The binder, an antibody Fv, covers a surface of a Micrococcales universal stress protein made up of a proline-containing turn, a histidine-rich loop and the helix that follows it.

Target: MSIVVGFLPTPEGAAALEAARREAAAQSTTLVIVNVGSPRHGLHHQEQEEANQAAVEQLEKELRAAGADFRLVHPVGDYDPAEEILKAAEDPQVELIVLGLRRRTPVGKMLLGSTAQRVLLQSDCPVLAVKAHH

Starting design: VH: QVELVQSGAEVKKPGESLKISCKGSGYDFLDYIVGWVRQAPGKGLEWMGIIYIFTDLIRYSPSFQGQVTISADKSISTAYLQWSSLKASDTAMYYCARMEGYDYDDPSDYWGQGTLVTVSS VL: DIALTQPASVSGSPGQSITISCTGTSSDVVDLEYVSWYQQHPGKAPKLMIYEVSKRQSGVSNRFSGSKSGNTASLTISGLQAEDEADYYCSSYDKKNRFEVFGGGTKLTVL

Predicted starting complex, target first:
């Protein structure tokens, strides 16, 4: 049994990871961490990738120190984040995908990133969606 | 309504310290990046530095590294720009800007109204 | 040195199209795949108009368009109107300094 989690160094990514770690520990299962995201405006993608890489390195260090049973998927180059998460979940041992969701808009609509929306629509296994704490 | 409200205009003398603020409201402060921009009188825009609010990672433009301090107080949704010893050349308009950090379809930038800092003897 | 070069000023008449250029020092120094354009009216904060070369920010008129060729990005304003009179700045990533940088700005005058 394995649990797939989509992770970025964001409030919703951290919440998803925390929930996935709790599920994996409770079930003595492998945690598959898929670190993927799309480049965007605001800041140049290289600045964001440098911040992301530092967070991934720190996470790996913490998981090893805790003796966690995990696998890290950190694709490089031109990839589709939703496809990477869905591909990791094609393994028959994967029984859950965990994703983070950003806060709803002021008008009350759920705001889904393109990655989360596509995973929710196309996944064959259950998806646990987690919102960040504040 | 997303809003960034900056502290009021400042008139200072060289050698004095200063800390100006940028308070965000109408959104989740932790979800975003805050950048600071300088505009000297009659001059163009200059990126000074940025702070990733969630991780507290701070990046400075090389021209401003060691010249200012960027910080934030998450509990009151406020970012800061700070000088330990002002120079006359620090006379400028200072803007804060909220920027997207990751992976969203409709990125949005919001800017504060600006804080005019005048440093003169 | 100056990583992004813009003309100091451009002008046009109402209804015309104008183009503002933003030239990088070289493709090894400036990443023109992620050029943004900002509009600034006197006494106001800048406003993001175009990002990732050619994508319009939400609420920006389709009269504004962006493109690039070689080491030059361009902002084109069609159907020029009086309210388009402002300063325009390009912005992109400076690979040498590993930080975002603005061009020098272009004053657009509508005659």
């Amino acid at each position: 049994m394995s649990i797939v989690v989509g992770f970025l160094p964001t409030p919703e990514g951290a919440a998803a990871l925390e929930a996935a770690r709790r599920e994996a520990a409770a079930q003595s299962t492998t945690l598959v961490i898929v670190n993927v995201g799309s480049p965007r405006h605001g800041l140049h993608h290289q600045e964001q990738e440098e911040a992301n890489q530092a967070a991934v390195e720190q996470l790996e260090k913490e998981l090893r120190a805790a003796g966690a049973d995990f696998r890290l998927v950190h694709p490089v180059g031109d990839y589709d984040p939703a496809e990477e998460i869905l591909k990791a979940a094609e393994d028959p041992q994967v029984e859950l995908i965990v994703l983070g969701l950003r806060r709803r808009t002021p008008v009350g609509k759920m705001l889904l990133g393109s990655t989360a929306q596509r995973v929710l629509l196309q996944s064959d296994c259950p998806v646990l969606a987690v919102k960040a704490h504040h | 309504q997303v809003e960034l409200v900056q502290s009021g205009a400042e008139v200072k003398k060289p050698g004095e310290s200063l800390k100006i603020s940028c308070k965000g409201s109408g959104y989740d402060f932790l979800d975003y990046i805050v950048g600071w921009v300088r505009q000297a009188p009659g001059k163009g825009l200059e990126w000074m530095g940025i702070i990733y609010i969630f991780t507290d990672l701070i990046r400075y433009s090389p021209s401003f590294q060691g010249q200012v301090t960027i910080s934030a107080d998450k509990s009151i949704s406020t970012a800061y720009l700070q000088w330990s010893s002002l120079k006359a050349s620090d006379t400028a308009m200072y803007y804060c800007a909220r920027m997207e950090g990751y992976d969203y379809d409709d990125p949005s930038d919001y800017w504060g109204q600006g804080t005019l800092v005048t440093v003169s003897s | 040195d100056i990583a992004l070069t813009q003309p100091a000023s451009v002008s046009g008449s109402p209804g015309q199209s104008i183009t503002i250029s933003c030239t990088g020092t070289s493709s090894d120094v400036v990443d023109l795949e992620y050029v943004s354009w900002y509009q600034q009216h006197p006494g106001k904060a800048p406003k993001l108009m175009i990002y990732e070369v050619s994508k319009r920010q939400s609420g920006v008129s389709n009269r504004f368009s962006g493109s690039k060729s070689g080491n030059t990005a361009s902002l084109t304003i069609s159907g020029l109107q009086a309210e388009d009179e402002a300063d325009y700045y390009c912005s992109s990533y400076d690979k040498k300094n590993r930080f975002e940088v603005f061009g020098g700005g272009t004053k657009l005058t509508v005659l």

All structures and mutation effects here are computed predictions, not measurements. Numbering is sequential along each chain, not by an antibody scheme.

## Variant 1

Heavy-chain Y104 hydrogen-bonds to target E12 and rests against target R102. Does Y to F at position 104 improve binding, or is it a liability?

Prediction: Neither; it's neutral. The ring still meets target R102, suggesting that the hydroxyl's bond is dispensable here. The starting design remains the current lead.

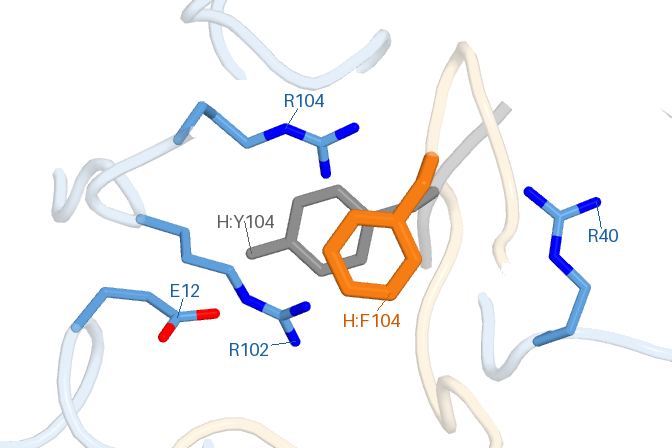
Heavy-chain Y to F at position 104 (old side chain gray, new orange) is shown with target E12 and R102 (blue). These views use one predicted model apiece and draw its polar contacts as dashes; a bond that most other predictions lack is treated as absent in the text.

## Variant 2

Heavy-chain D31 sits by target E12 and R102, heavy-chain F54 covers target P9 to P11 and A14, and the heavy-chain G101 backbone hydrogen-bonds to target Q48. Light-chain Y51 touches target H41. Does a variant with heavy-chain D to R at position 31, F to L at 54 and G to P at 101, plus light-chain Y to H at 51, bind less well than the current lead?

Prediction: Yes, far less well. No reliable bound arrangement emerges, so contacts cannot single out a culprit.

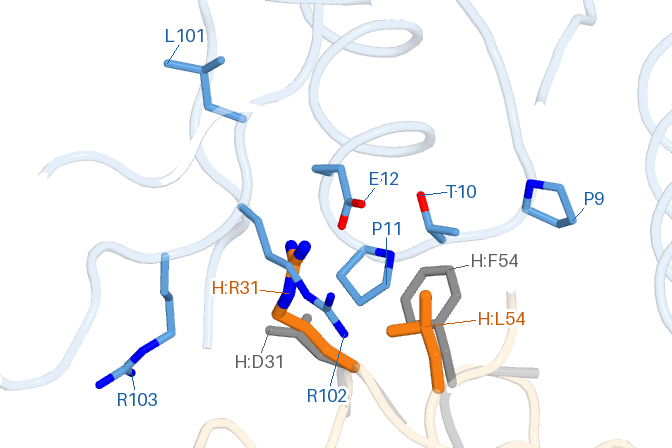
Heavy-chain D to R at position 31 and F to L at 54 are overlaid on the earlier pose, with target P9 to E12 and R102.

## Variant 3

Heavy-chain M99 lies against target L43. What's the verdict on M to G at position 99?

Prediction: Unfavourable, with much weaker binding. The binder's placement becomes uncertain. Glycine may leave a hydrophobic gap or loosen CDR-H3.

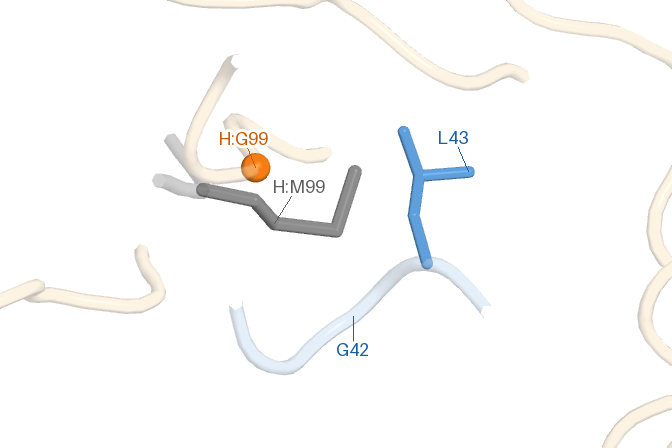
Heavy-chain M to G at position 99 appears with target G42 and L43.

## Variant 4

Heavy-chain L57 touches target A51. Does L to F at position 57 improve binding, or is it a liability?

Prediction: It improves binding, and this becomes the current lead. The larger ring spans target E50, A51 and A54, and covering more helix probably helps in this background.

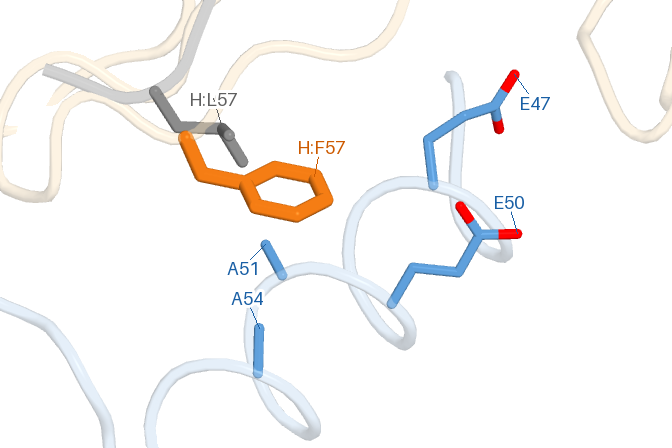
Heavy-chain L to F at position 57 appears with target E50, A51 and A54.

## Variant 5

Heavy-chain Y52 has no stable contact, while heavy-chain Y102 covers target L8 to T10 and hydrogen-bonds to target Q48 and N52. Heavy-chain D103 hydrogen-bonds to target S38, S114 and T115, and heavy-chain Y104 touches target R102, L111 and G113. Does a variant with Y to F at positions 52, 102 and 104, plus D to N at 103, bind less well?

Prediction: No, it binds better and becomes the current lead. Heavy-chain F52 meets target E47, Q48 and A51, and heavy-chain F102 keeps most of its packing, while heavy-chain N103 and F104 largely disengage. Added packing may outweigh the lost hydrogen bonds, though no single mutation can be credited.

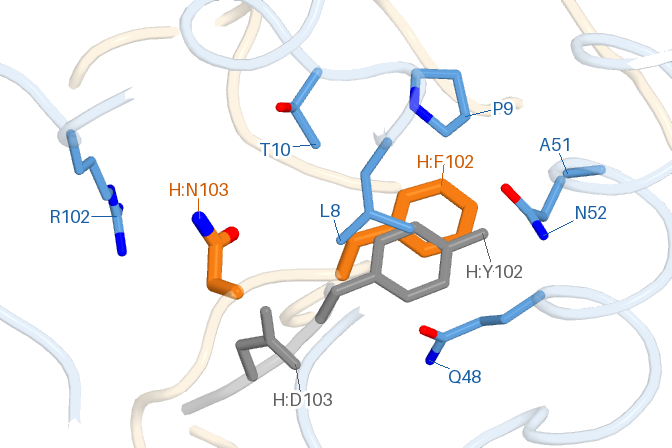
Heavy-chain Y to F at position 102 and D to N at 103 appear with target L8 to T10, Q48 and R102.

## Variant 6

Heavy-chain N103 grazes target E12 and R102; light-chain E52 hydrogen-bonds to target H41 and G42. What's the verdict on N to R at position 103 with E to Y at 52?

Prediction: Neutral, so the current lead stays. The arginine forms a salt bridge with target E12 but approaches the positive target R102, effects that may cancel. The tyrosine trades hydrogen bonds for packing against target R40 and H41.

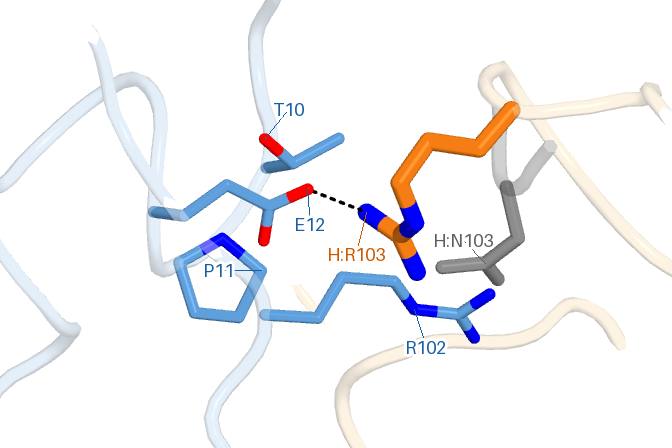
Heavy-chain N to R at position 103 appears with target E12 and R102.

## Variant 7

Heavy-chain Y27 and P107 lack stable contacts, heavy-chain Y32 brushes target R102, and light-chain Y93 lies against target Q46 and E47. Does combining heavy-chain Y to P at position 27, Y to R at 32 and P to L at 107 with light-chain Y to V at 93 improve binding, or is it a liability?

Prediction: It's a liability. The leucine reaches target G42, but the arginine sits near target R102 and the valine only skims the helix. Charge repulsion and lost packing may both contribute.

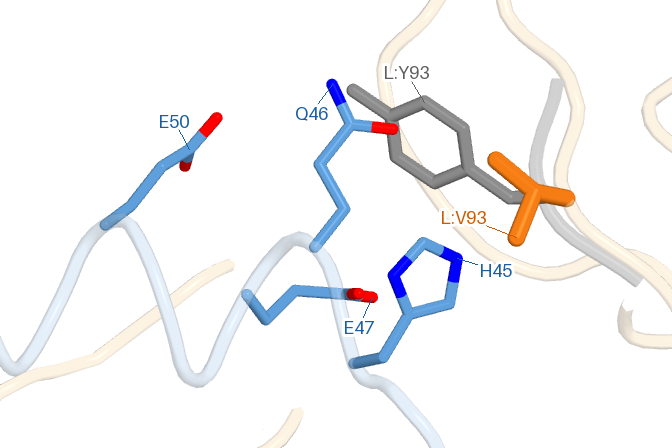
Light-chain Y to V at position 93 appears with target H45 to E47.

## Variant 8

Neither heavy-chain F104 nor heavy-chain D109 consistently touches the target. Does a variant with F to Y at position 104 and D to M at 109 bind less well?

Prediction: No, it binds better and becomes the current lead. The restored hydroxyl hydrogen-bonds to the backbone of target P39, and the methionine gives target L43 a hydrophobic partner. Either could explain the gain.

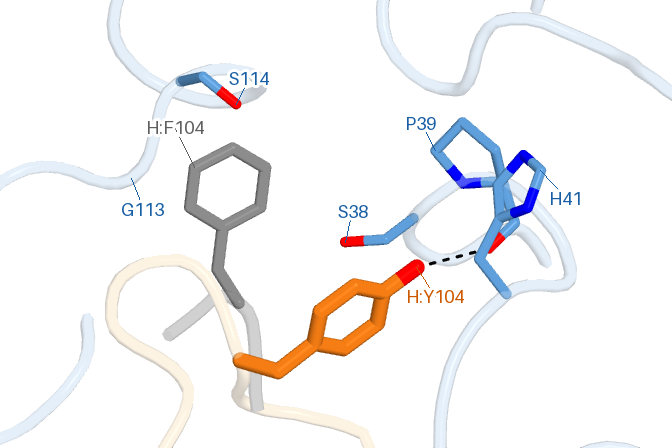
Heavy-chain F to Y at position 104 appears with target S38, P39 and H41.

## Variant 9

Heavy-chain F102 contacts target L8 to T10, Q48 and N52. What's the verdict on F to L at position 102?

Prediction: Neutral, so phenylalanine stays. Leucine loses target L8 to T10, but a backbone hydrogen bond to target Q48 may compensate.

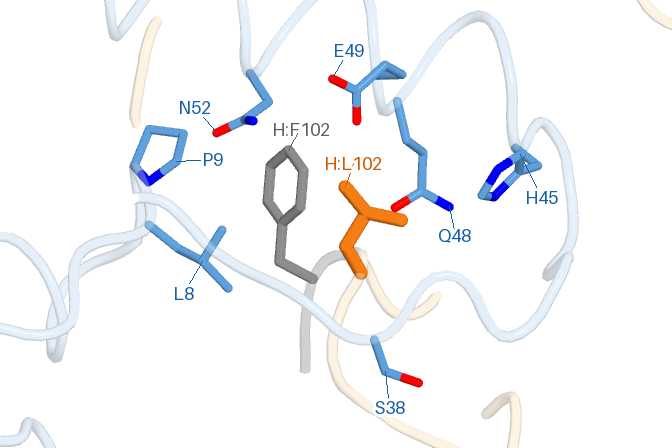
Heavy-chain F to L at position 102 appears with target L8, P9, Q48 and N52.

## Variant 10

Heavy-chain F57 covers target E50, A51 and A54; light-chain D31 has no stable contact. Does F to G at position 57 with D to S at 31 improve binding, or is it a liability?

Prediction: Neither; it's neutral, and the current lead stays. Neither new residue holds a contact. The contacts don't readily explain this tolerance, but the ring appears dispensable in this combination.

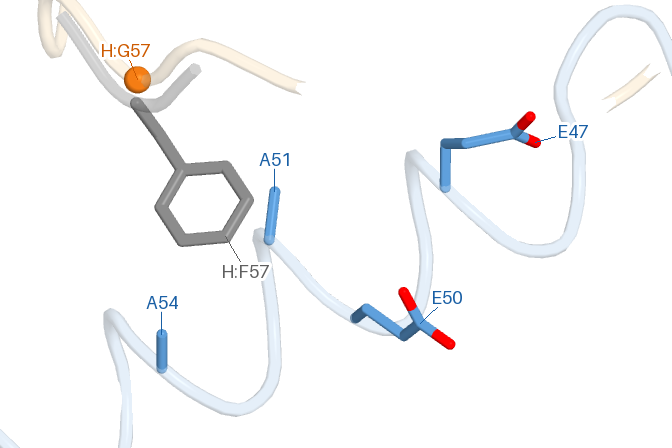
Heavy-chain F to G at position 57 appears with target E50, A51 and A54.

## Variant 11

Light-chain E52 touches target H41 and hydrogen-bonds to the backbone of target G42. Does the variant with E to S at position 52 bind less well?

Prediction: No, about as well, and the current lead stays. Serine still touches target H41, so the lost hydrogen bond seems to matter little.

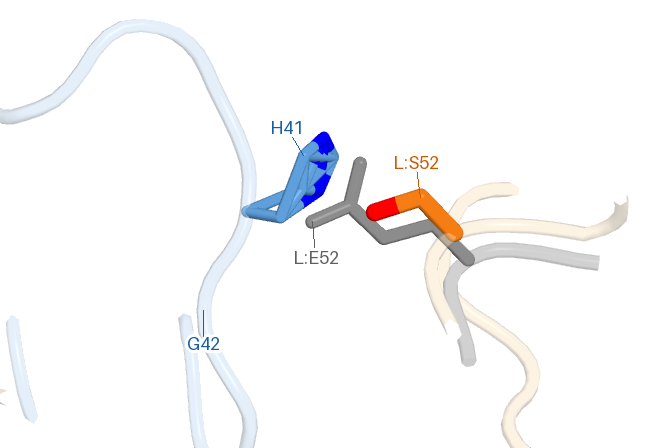
Light-chain E to S at position 52 appears with target H41 and G42.

## Variant 12

Heavy-chain N103 grazes target R102; light-chain F99 rests on target H44 and E47. What's the verdict on N to D at position 103 with F to M at 99?

Prediction: Neutral, and neither is kept. The aspartate reaches target L8 while the methionine only brushes target E47, possibly an even trade.

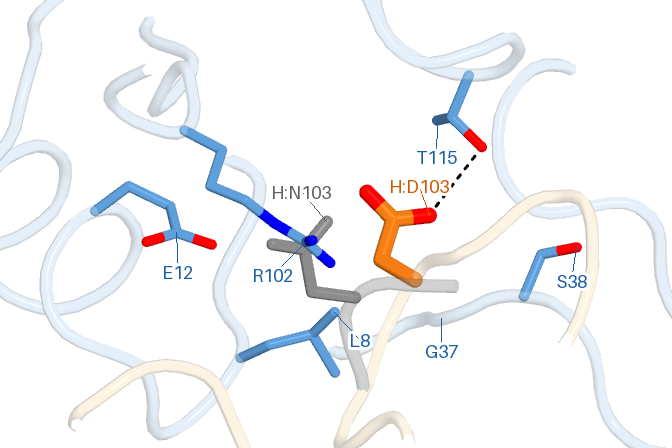
Heavy-chain N to D at position 103 appears with target L8 and R102.

## Variant 13

Heavy-chain F52 contacts target E47, Q48 and A51, and heavy-chain F57 covers target E50, A51 and A54. Does F to Q at position 52 with F to I at 57 improve binding, or is it a liability?

Prediction: It's a severe liability. The glutamine makes only glancing contacts, and the isoleucine retains just target A51. Since position 57 tolerates glycine in variant 10, losing the ring at 52 is the likelier cause, though it is not tested alone.

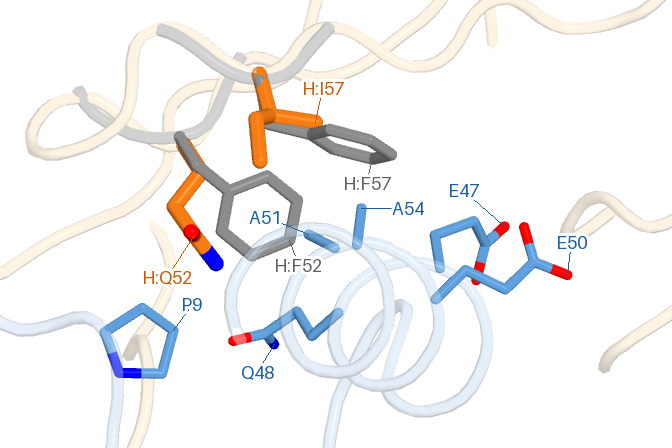
Heavy-chain F to Q at position 52 and F to I at 57 appear with target E47, Q48, A51 and A54.

## Variant 14

Heavy-chain D31 lies near the like-charged target E12. Light-chain E100 touches target H44 and makes a backbone hydrogen bond to target E47, also negative. Does a variant with D to Y at position 31 and E to D at 100 bind less well?

Prediction: No, about as well, and neither is kept. The aspartate preserves both the contacts and the charge mismatch. The tyrosine gains target P11, E12, R102 and R103, so contacts alone don't explain the lack of benefit.

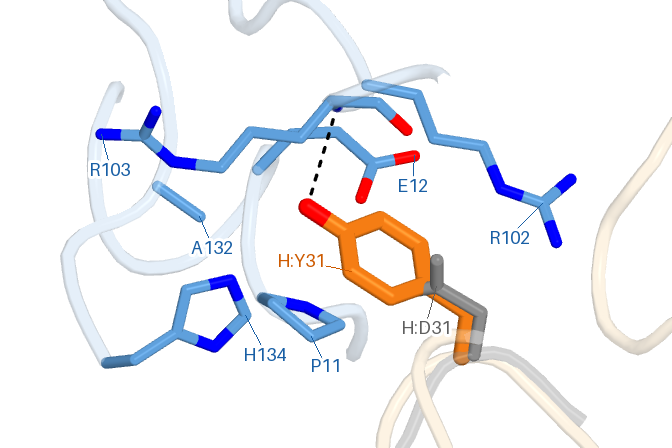
Heavy-chain D to Y at position 31 appears with target P11, E12, R102 and R103.

## What the predictions favour

Variant 8 is the best overall, with predicted binding far better than the start's. It carries heavy-chain Y to F at positions 52 and 102, L to F at 57, D to N at 103 and D to M at 109.

Final design: VH: QVELVQSGAEVKKPGESLKISCKGSGYDFLDYIVGWVRQAPGKGLEWMGIIFIFTDFIRYSPSFQGQVTISADKSISTAYLQWSSLKASDTAMYYCARMEGFNYDDPSMYWGQGTLVTVSS VL: DIALTQPASVSGSPGQSITISCTGTSSDVVDLEYVSWYQQHPGKAPKLMIYEVSKRQSGVSNRFSGSKSGNTASLTISGLQAEDEADYYCSSYDKKNRFEVFGGGTKLTVL

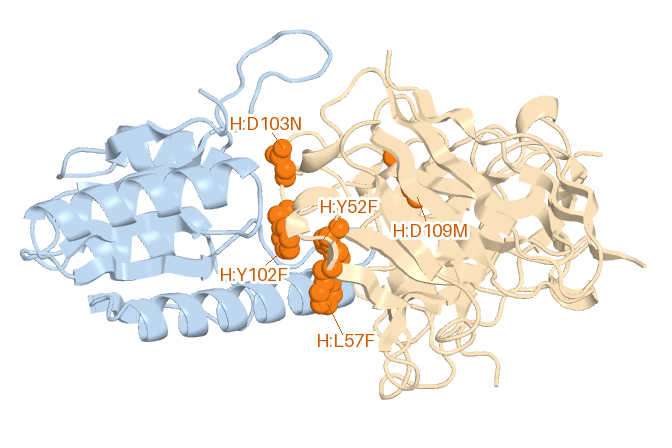
The final complex shows the target in pale blue, the binder in pale orange and the side chains changed from the start as orange spheres.

The predictions favour hydrophobic coverage: an aromatic ring at heavy-chain 52 against the target helix, methionines at heavy-chain 99 and possibly 109 beside target L43, and phenylalanine or leucine at heavy-chain 102 near target Q48. Phenylalanine at heavy-chain 57 helps in one background but is dispensable in another. The rings at heavy-chain 54, over the target's turn, and light-chain 93, on its helix, look worth keeping, though that evidence comes from combined mutations.

They argue against glycine at heavy-chain 99, removing both rings at heavy-chain 52 and 57, and perhaps uncompensated positive charge near target R102. Individual hydrogen bonds often appear expendable, and extra contacts do not always improve predicted binding.